# Shaping a nanobody against an IclR family regulator

The target is an IclR family transcriptional regulator domain-containing protein from Fusobacteriaceae, possibly just one domain of it. Its binding site combines a hydrophobic patch on the strands, lysine-bearing helical surface and neighbouring loops.

Target sequence: MKALYIYLEELSLKFKETFKVSVFDKNKIRVIASVESNDYYKITVPENAIFPLHAGAASKILICQLTEKKLNSLLPETLPKYTENTITSRDILKKELFKVNIKKIAFDNMEHSNTISAVAIPIYDKNNKIIAALSCPFFSNNTNESHINEIIIAMKDISEKISTTLINMSF

Starting nanobody: EVKLVESGGGLVQPGGSLRLSCAASGSIISDLIVGWYRQTPGKQRDLVADISIFGILIYGDSVKGRFTISRDNTKNTVYLQMNSLKPEDTAVYYCYGQNKYKTTYWGQGTQVTVSS

Folding the sequences together gives this model.
Amino acid sequence: MKALYIYLEELSLKFKETFKVSVFDKNKIRVIASVESNDYYKITVPENAIFPLHAGAASKILICQLTEKKLNSLLPETLPKYTENTITSRDILKKELFKVNIKKIAFDNMEHSNTISAVAIPIYDKNNKIIAALSCPFFSNNTNESHINEIIIAMKDISEKISTTLINMSF
Amino acid sequence: EVKLVESGGGLVQPGGSLRLSCAASGSIISDLIVGWYRQTPGKQRDLVADISIFGILIYGDSVKGRFTISRDNTKNTVYLQMNSLKPEDTAVYYCYGQNKYKTTYWGQGTQVTVSS
């Protein structure tokens, strides 16, 4: 647990953004660790927060390897709408998830909140199974390509250390 | 109504270069996620490269460092510069676009063959 927060703190201090680790647990998207930036304007994510399955970058990472049968059991054909950008069709979501699994990265462009976007990457176990998502929510008006690119690189660079920490925590 | 038309495929020797083009009509490419997939017979389409909603460039592992995706919004066209081509790059290359509602559009494909 301490090592997980140390890695998130390093990311948060370097980029002045909030970073979180989420898991798919009991059919829900649960935040298990979050470190907020020290900036005056920051995104707050409570530990143990629950997120919708179909809206959010971390959510898409965590469910992209689920079978079609499992997805059908968890989600209705028409999905709740939060914003004009929310995916509201289960069939369209399945196509998006297929691409997320190929790209090994997910983006959220105001799909859950009109003011927040995010990027997320998978954290794998030794069998290449997704066990968590590492994600960075950010205010949508802060869409600087160079900044987001550096965040993605840094998240990928630290992802194996996060994987090792999570495996040792017996999730 | 959105149409994507690929061009620039062909036969090239190993180590050679090709530039693929994808012209879009019926939508503005700056409103789309745009990119390239490729497919060999009997296999699923595989990511080559795309330009995501934040302008982030994503490359497949096997082409990273050799291929460059770009777009020209004034020509409504996306490009794939392919350098250091290998026989395993032989495939049909498909341009694709995705709008904000996650609707995906595919071109008809262009053949790239890398052979001595």

Numbering runs sequentially along each chain, not by an antibody scheme. All structures and outcomes here are computational predictions, not measurements.

Initially, the binder's CDR2 residues I53, F54 and I56 gather around target F107, and its D50 forms a salt bridge with target K103. In CDR3, K102 pairs with target E111. Each design makes replacements in the baseline, the best binder so far.

## CDR2 and the strand surface

Is predicted binding stronger or weaker with G55R+I56R? Much weaker. Binder G55 had grazed target E145, while I56 lay against target F107, E145, I148 and I152. No reliable pose emerges, but bulky cations plausibly suit this largely hydrophobic spot poorly, despite the nearby glutamate.

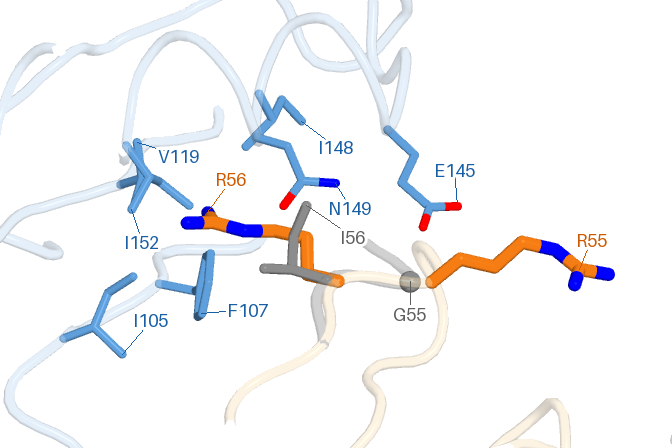
G55R+I56R laid onto the earlier pose near target F107, E145 and I148, with old side chains gray, new ones orange and target residues blue. Here and below, any dashes link polar atoms that lie close in one sampled model; the text goes by what most predictions agree on, which may be fewer bonds.

How does I33L+S52R affect predicted binding? It impairs it severely, and the model cannot place the binder with confidence. Binder I33 had no stable contact, and S52 only brushed target F107. Arginine may be too long for serine's space, though the replacements cannot be judged separately.

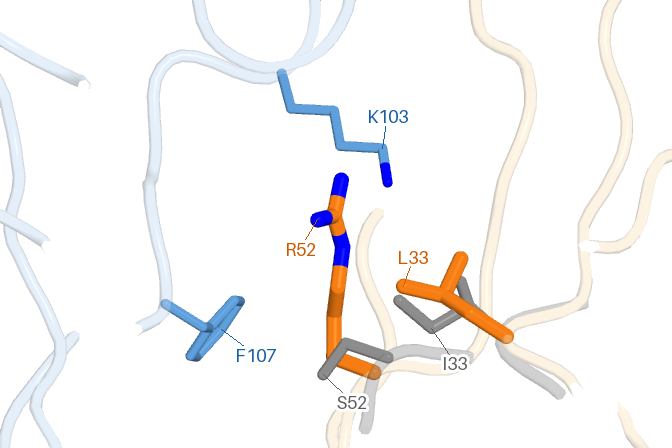
I33L+S52R laid onto the earlier pose beside target K103 and F107.

Does S52Y+F54L make the modelled association less stable? Yes, far less, again without a dependable pose. Binder F54 had nestled among target F107, S117, F138, T143 and I148. Leucine offers that patch no flat aromatic face, and tyrosine may crowd position 52.

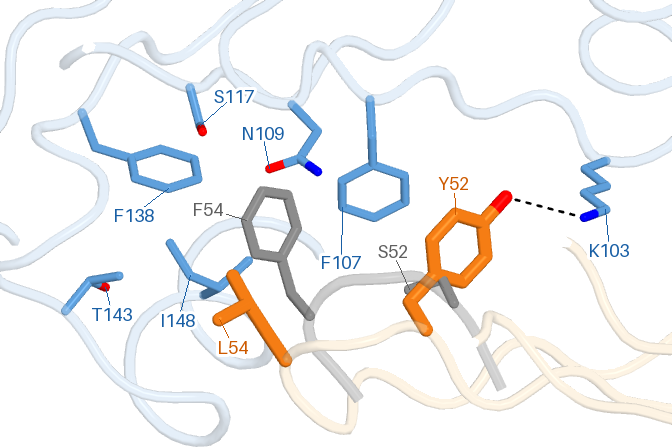
S52Y+F54L with target F107, S117 and F138.

## Position 56 and the helical surfaces

Should I56A+Y96E bind more strongly or more weakly? More strongly, by prediction, and it becomes the baseline. Of isoleucine's target partners, A56 keeps only F107, but the binder backbone at G55 and L57 now hydrogen-bonds to target N149. Binder E96 forms a salt bridge with target K99, where tyrosine had no lasting contact. Closer backbone approach and charge pairing could each contribute.

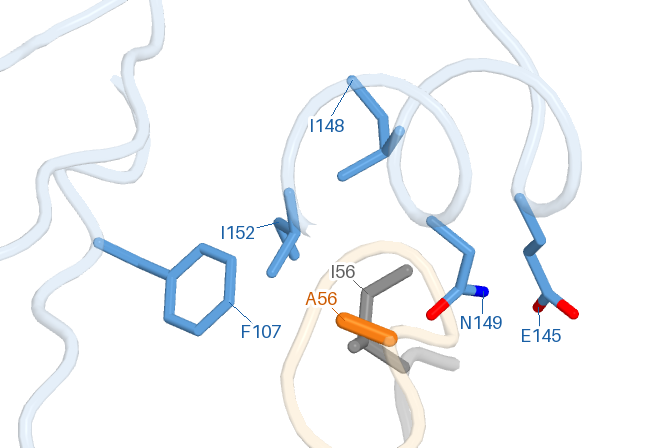
I56A with target F107, I148, N149 and I152.

What does A56Y+Y101L do to computed binding? It improves it, and both replacements carry forward. Binder Y56 trades alanine's contact with target F107 for I105, N149 and I152, although G55 loses its hydrogen bond. Binder L101 skims target E84, N85 and I92, which tyrosine did not steadily reach. Either added surface might explain the gain.

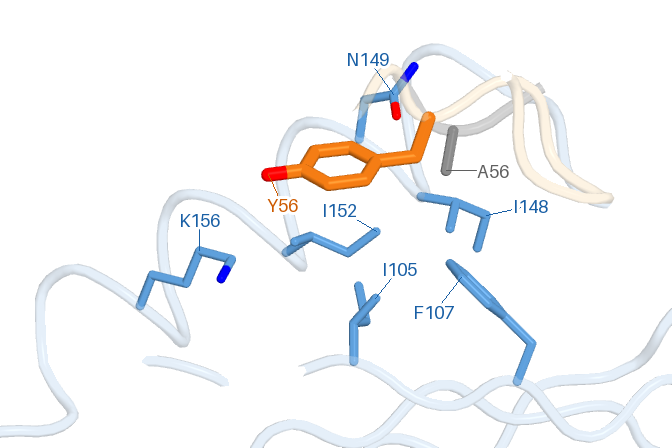
A56Y with target I105, N149 and I152.

Is the complex predicted to be less stable with I33F+S52R? Yes, much less, and no convincing pose is found. In the baseline, binder I33 grazes target K103 and S52 rests against target F107. This repeats the earlier S52R loss with a different partner, casting suspicion on the arginine.

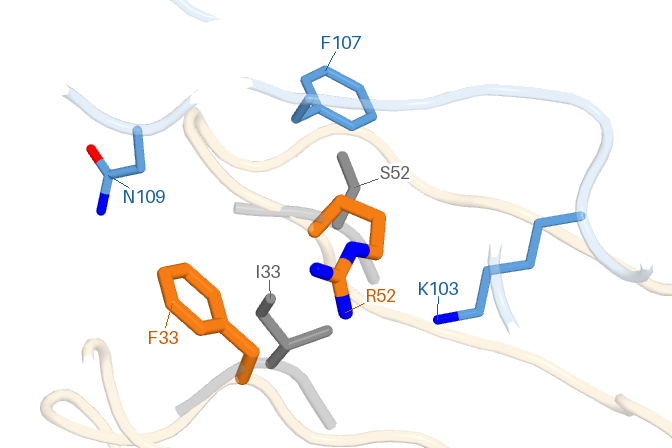
I33F+S52R near target K103, F107 and N109.

Stronger or weaker: what is predicted for I33E+Y56A? Stronger, making this the baseline. Binder E33 turns a glancing contact with target K103 into a salt bridge. A56 leaves tyrosine's partners for target F107, and the bond from binder G55 to target N149 returns. Since the previous gain came with the opposite change at 56, the new charge pair is an appealing, though unproven, explanation.

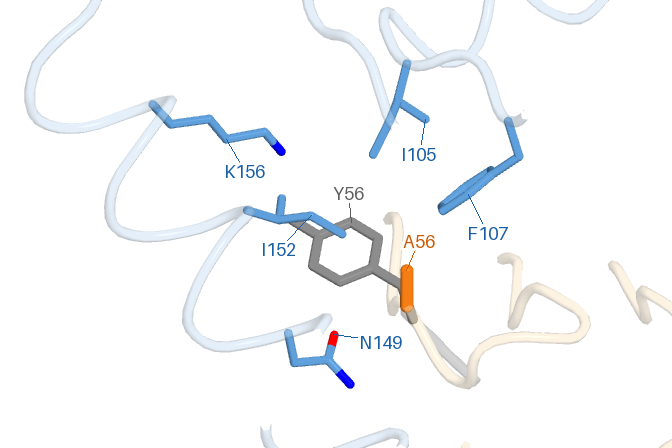
Y56A with target I105, F107, N149 and I152.

How does modelled binding respond to A56V+E96Y? It is impaired. Binder V56 adds target I148 and I152 to its F107 contact, but G55 loses its hydrogen bond. Binder Y96 merely brushes target K99 and K103, giving up the K99 salt bridge. The links from binder R71 to target E145 and binder K102 to target E111 also go. Extra packing apparently cannot offset the polar losses.

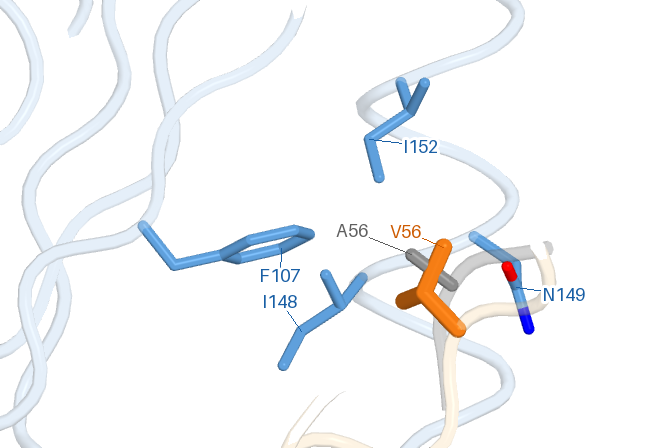
A56V with target F107, I148 and I152.

## The aromatic patch and CDR3

Does F54S+K102R destabilise the predicted complex? Yes. Binder F54 lay against target F107, N109, S117 and F138, whereas serine only skims F107, E145 and I148. Binder R102 preserves lysine's contacts, including salt bridges to target E96 and E111, so the missing ring is the likelier cause.

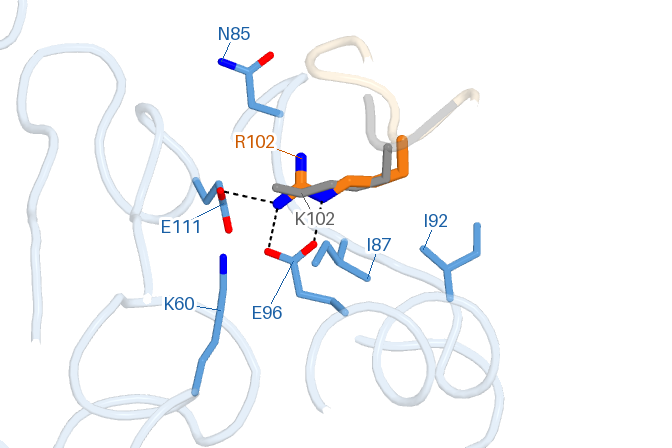
K102R with target K60, I92, E96 and E111.

Is F54L+K102N expected to bind more tightly or more loosely? More loosely. Binder L54 retains only target F107. Binder N102 still touches target I92 and hydrogen-bonds to target E96, but loses lysine's salt bridges and its contact with target I87. Escaping the like charge of target K60 does not appear to compensate.

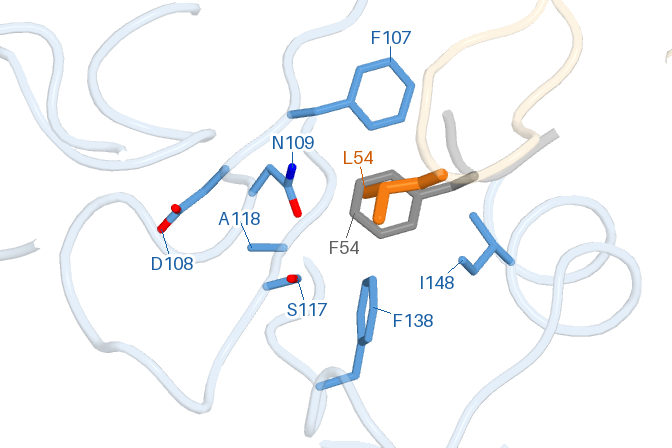
F54L with target F107, N109, S117 and F138.

What is the predicted effect of I28P+E96Y? Binding is impaired. Binder position 28 has no persistent target contact either way, while Y96 swaps the salt bridge to target K99 for a faint touch. Binder Q98 gains a hydrogen bond to that lysine, seemingly too little in exchange. This points to the acid's value, although proline could also alter CDR1.

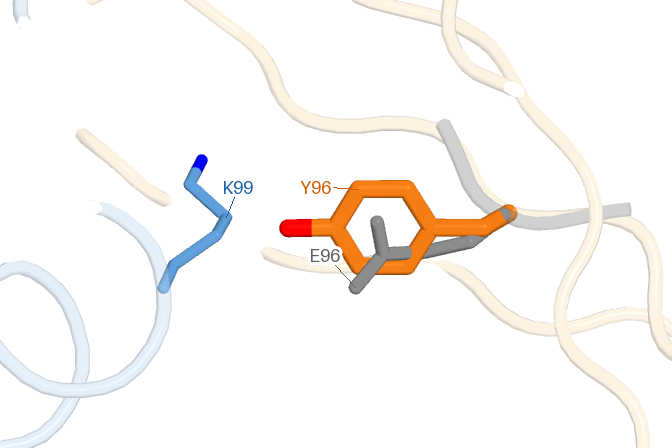
E96Y beside target K99.

Does A56I+L101G lower the computed stability of the association? Yes, greatly. Binder I56 reaches beyond target F107 to I148, N149 and I152, but G55 again loses its bond to N149. Binder G101 exchanges leucine's light contacts with target E84 and N85 for one with I92. These shifts hardly explain so large a drop; glycine may also loosen CDR3.

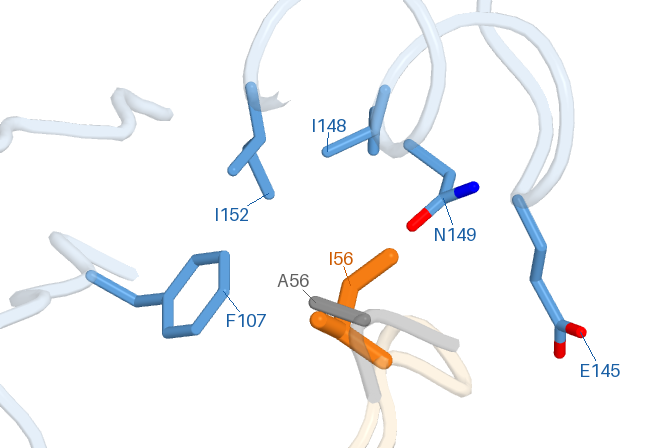
A56I with target F107, I148, N149 and I152.

## Around the target's K99, K103 and F107

Does I58Y+T104S give stronger or weaker predicted binding? Stronger, and the baseline takes both replacements. Binder position 58 shifts from target K103 and I105 to I102 and K103, where a ring can lie along their aliphatic carbons. S104 gives up threonine's slight contact with target K99, while binder E33 and Q98 gain a salt bridge and a hydrogen bond, respectively, to that lysine. Either replacement could be responsible.

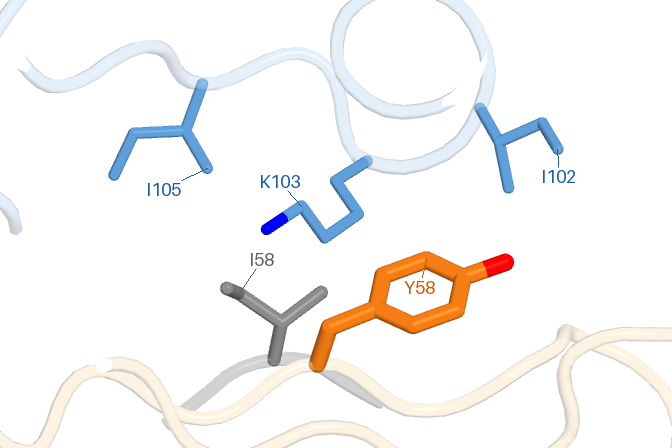
I58Y with target I102, K103 and I105.

How does binding fare in the model with Y58S+Q98G? It is impaired. Binder S58 keeps target K103 but no longer reaches I102, and G98 cannot supply glutamine's hydrogen bond to target K99. Binder E33 loses K99 too and sits near the like-charged target E96, while G55 loses its bond. Shortening these side chains seems to unsettle their neighbours.

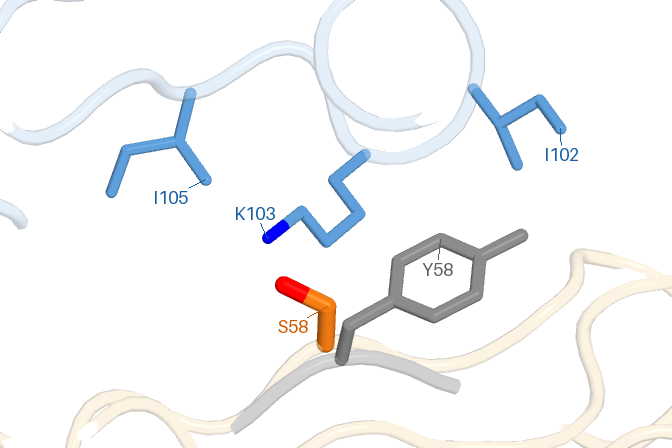
Y58S with target I102, K103 and I105.

Is the association expected to be less stable with S52T+F54L? Yes. Where binder S52 rested against target F107, threonine only grazes it and K103. Binder L54 keeps target F107 and F138 and gains I148, but loses N109 and S117. Even modest shape changes may disturb the fit here.

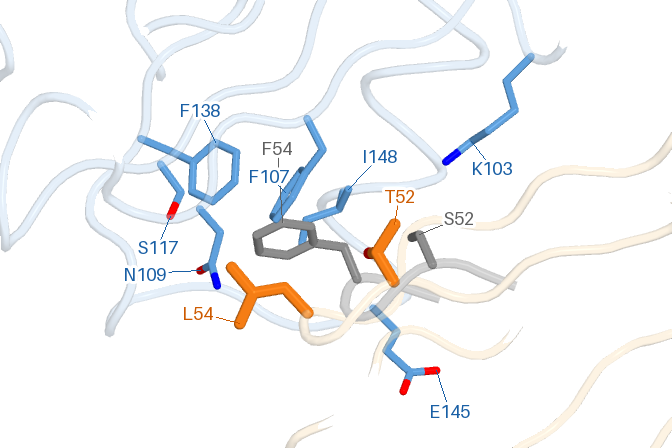
S52T+F54L with target F107, N109, S117 and F138.

Is computed binding stronger or weaker for S52R+K102R? Much weaker. Binder R52 keeps serine's contact with target F107 but presses a positive charge against target K103, and binder E33 loses its salt bridges to K99 and K103. Binder R102 still pairs with target E96 and adds E111, so R52 is the likelier culprit.

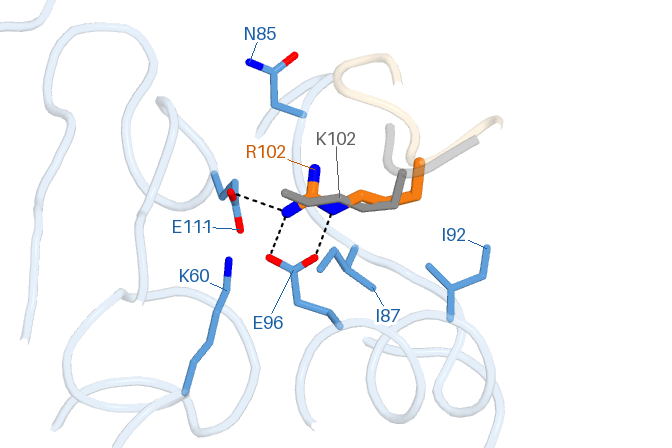
K102R with target K60, I87, E96 and E111.

What happens to predicted binding with E33Q+F54W? It is essentially unchanged, and the baseline stays. Binder Q33 reduces the salt bridges with target K99 and K103 to light touches. Binder W54 keeps target F107, S117 and F138, trades N109 for I148, and adds a backbone hydrogen bond to N149. A gain may cancel a loss, or neither replacement may matter much.

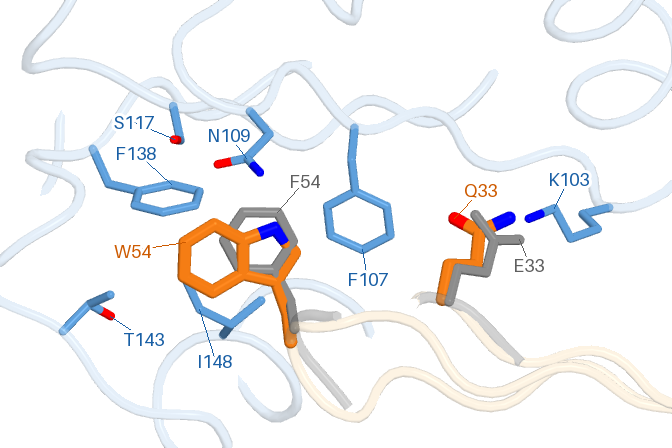
E33Q+F54W with target K103, F107, S117 and F138.

## What this target wants

The best design carries I33E+I56A+I58Y+Y96E+Y101L+T104S. It has a confidently modelled interface and is predicted to bind far better than the starting nanobody.

Final sequence: EVKLVESGGGLVQPGGSLRLSCAASGSIISDLEVGWYRQTPGKQRDLVADISIFGALYYGDSVKGRFTISRDNTKNTVYLQMNSLKPEDTAVYYCEGQNKLKTSYWGQGTQVTVSS

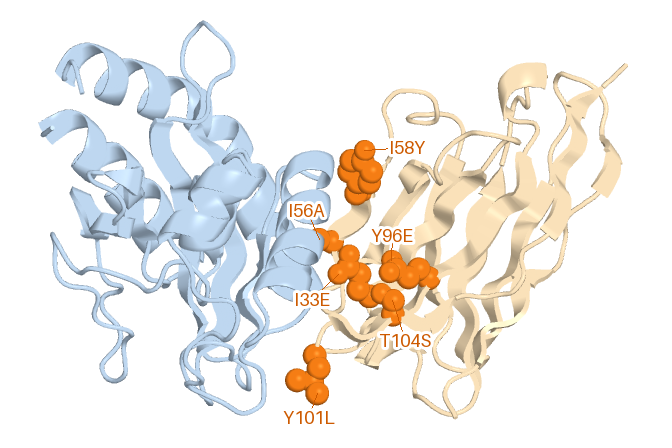
The final complex, with the target pale blue, the binder pale orange and side chains that differ from the start as orange spheres.

The predictions favor an aromatic residue at binder position 54, against target F107, S117 and F138. Phenylalanine serves and tryptophan appears tolerated, while every design with leucine or serine loses ground. Beside it, they favor the small S52, and above all disfavor arginine or tyrosine there.

They also favor acids facing the target's K99 and K103: binder E96 most clearly, supported by D50 and, less certainly, E33. Binder Y58 covers target I102 and K103, Q98 hydrogen-bonds to target K99, and the positive K102 reaches target E96.

At binder position 56, alanine accompanies a backbone bond from G55 to target N149, though tyrosine also features in an improved design. Designs introducing valine, isoleucine or arginine there fare worse, as does the one with glycine at 101. Because replacements always come in pairs, these preferences remain inferences.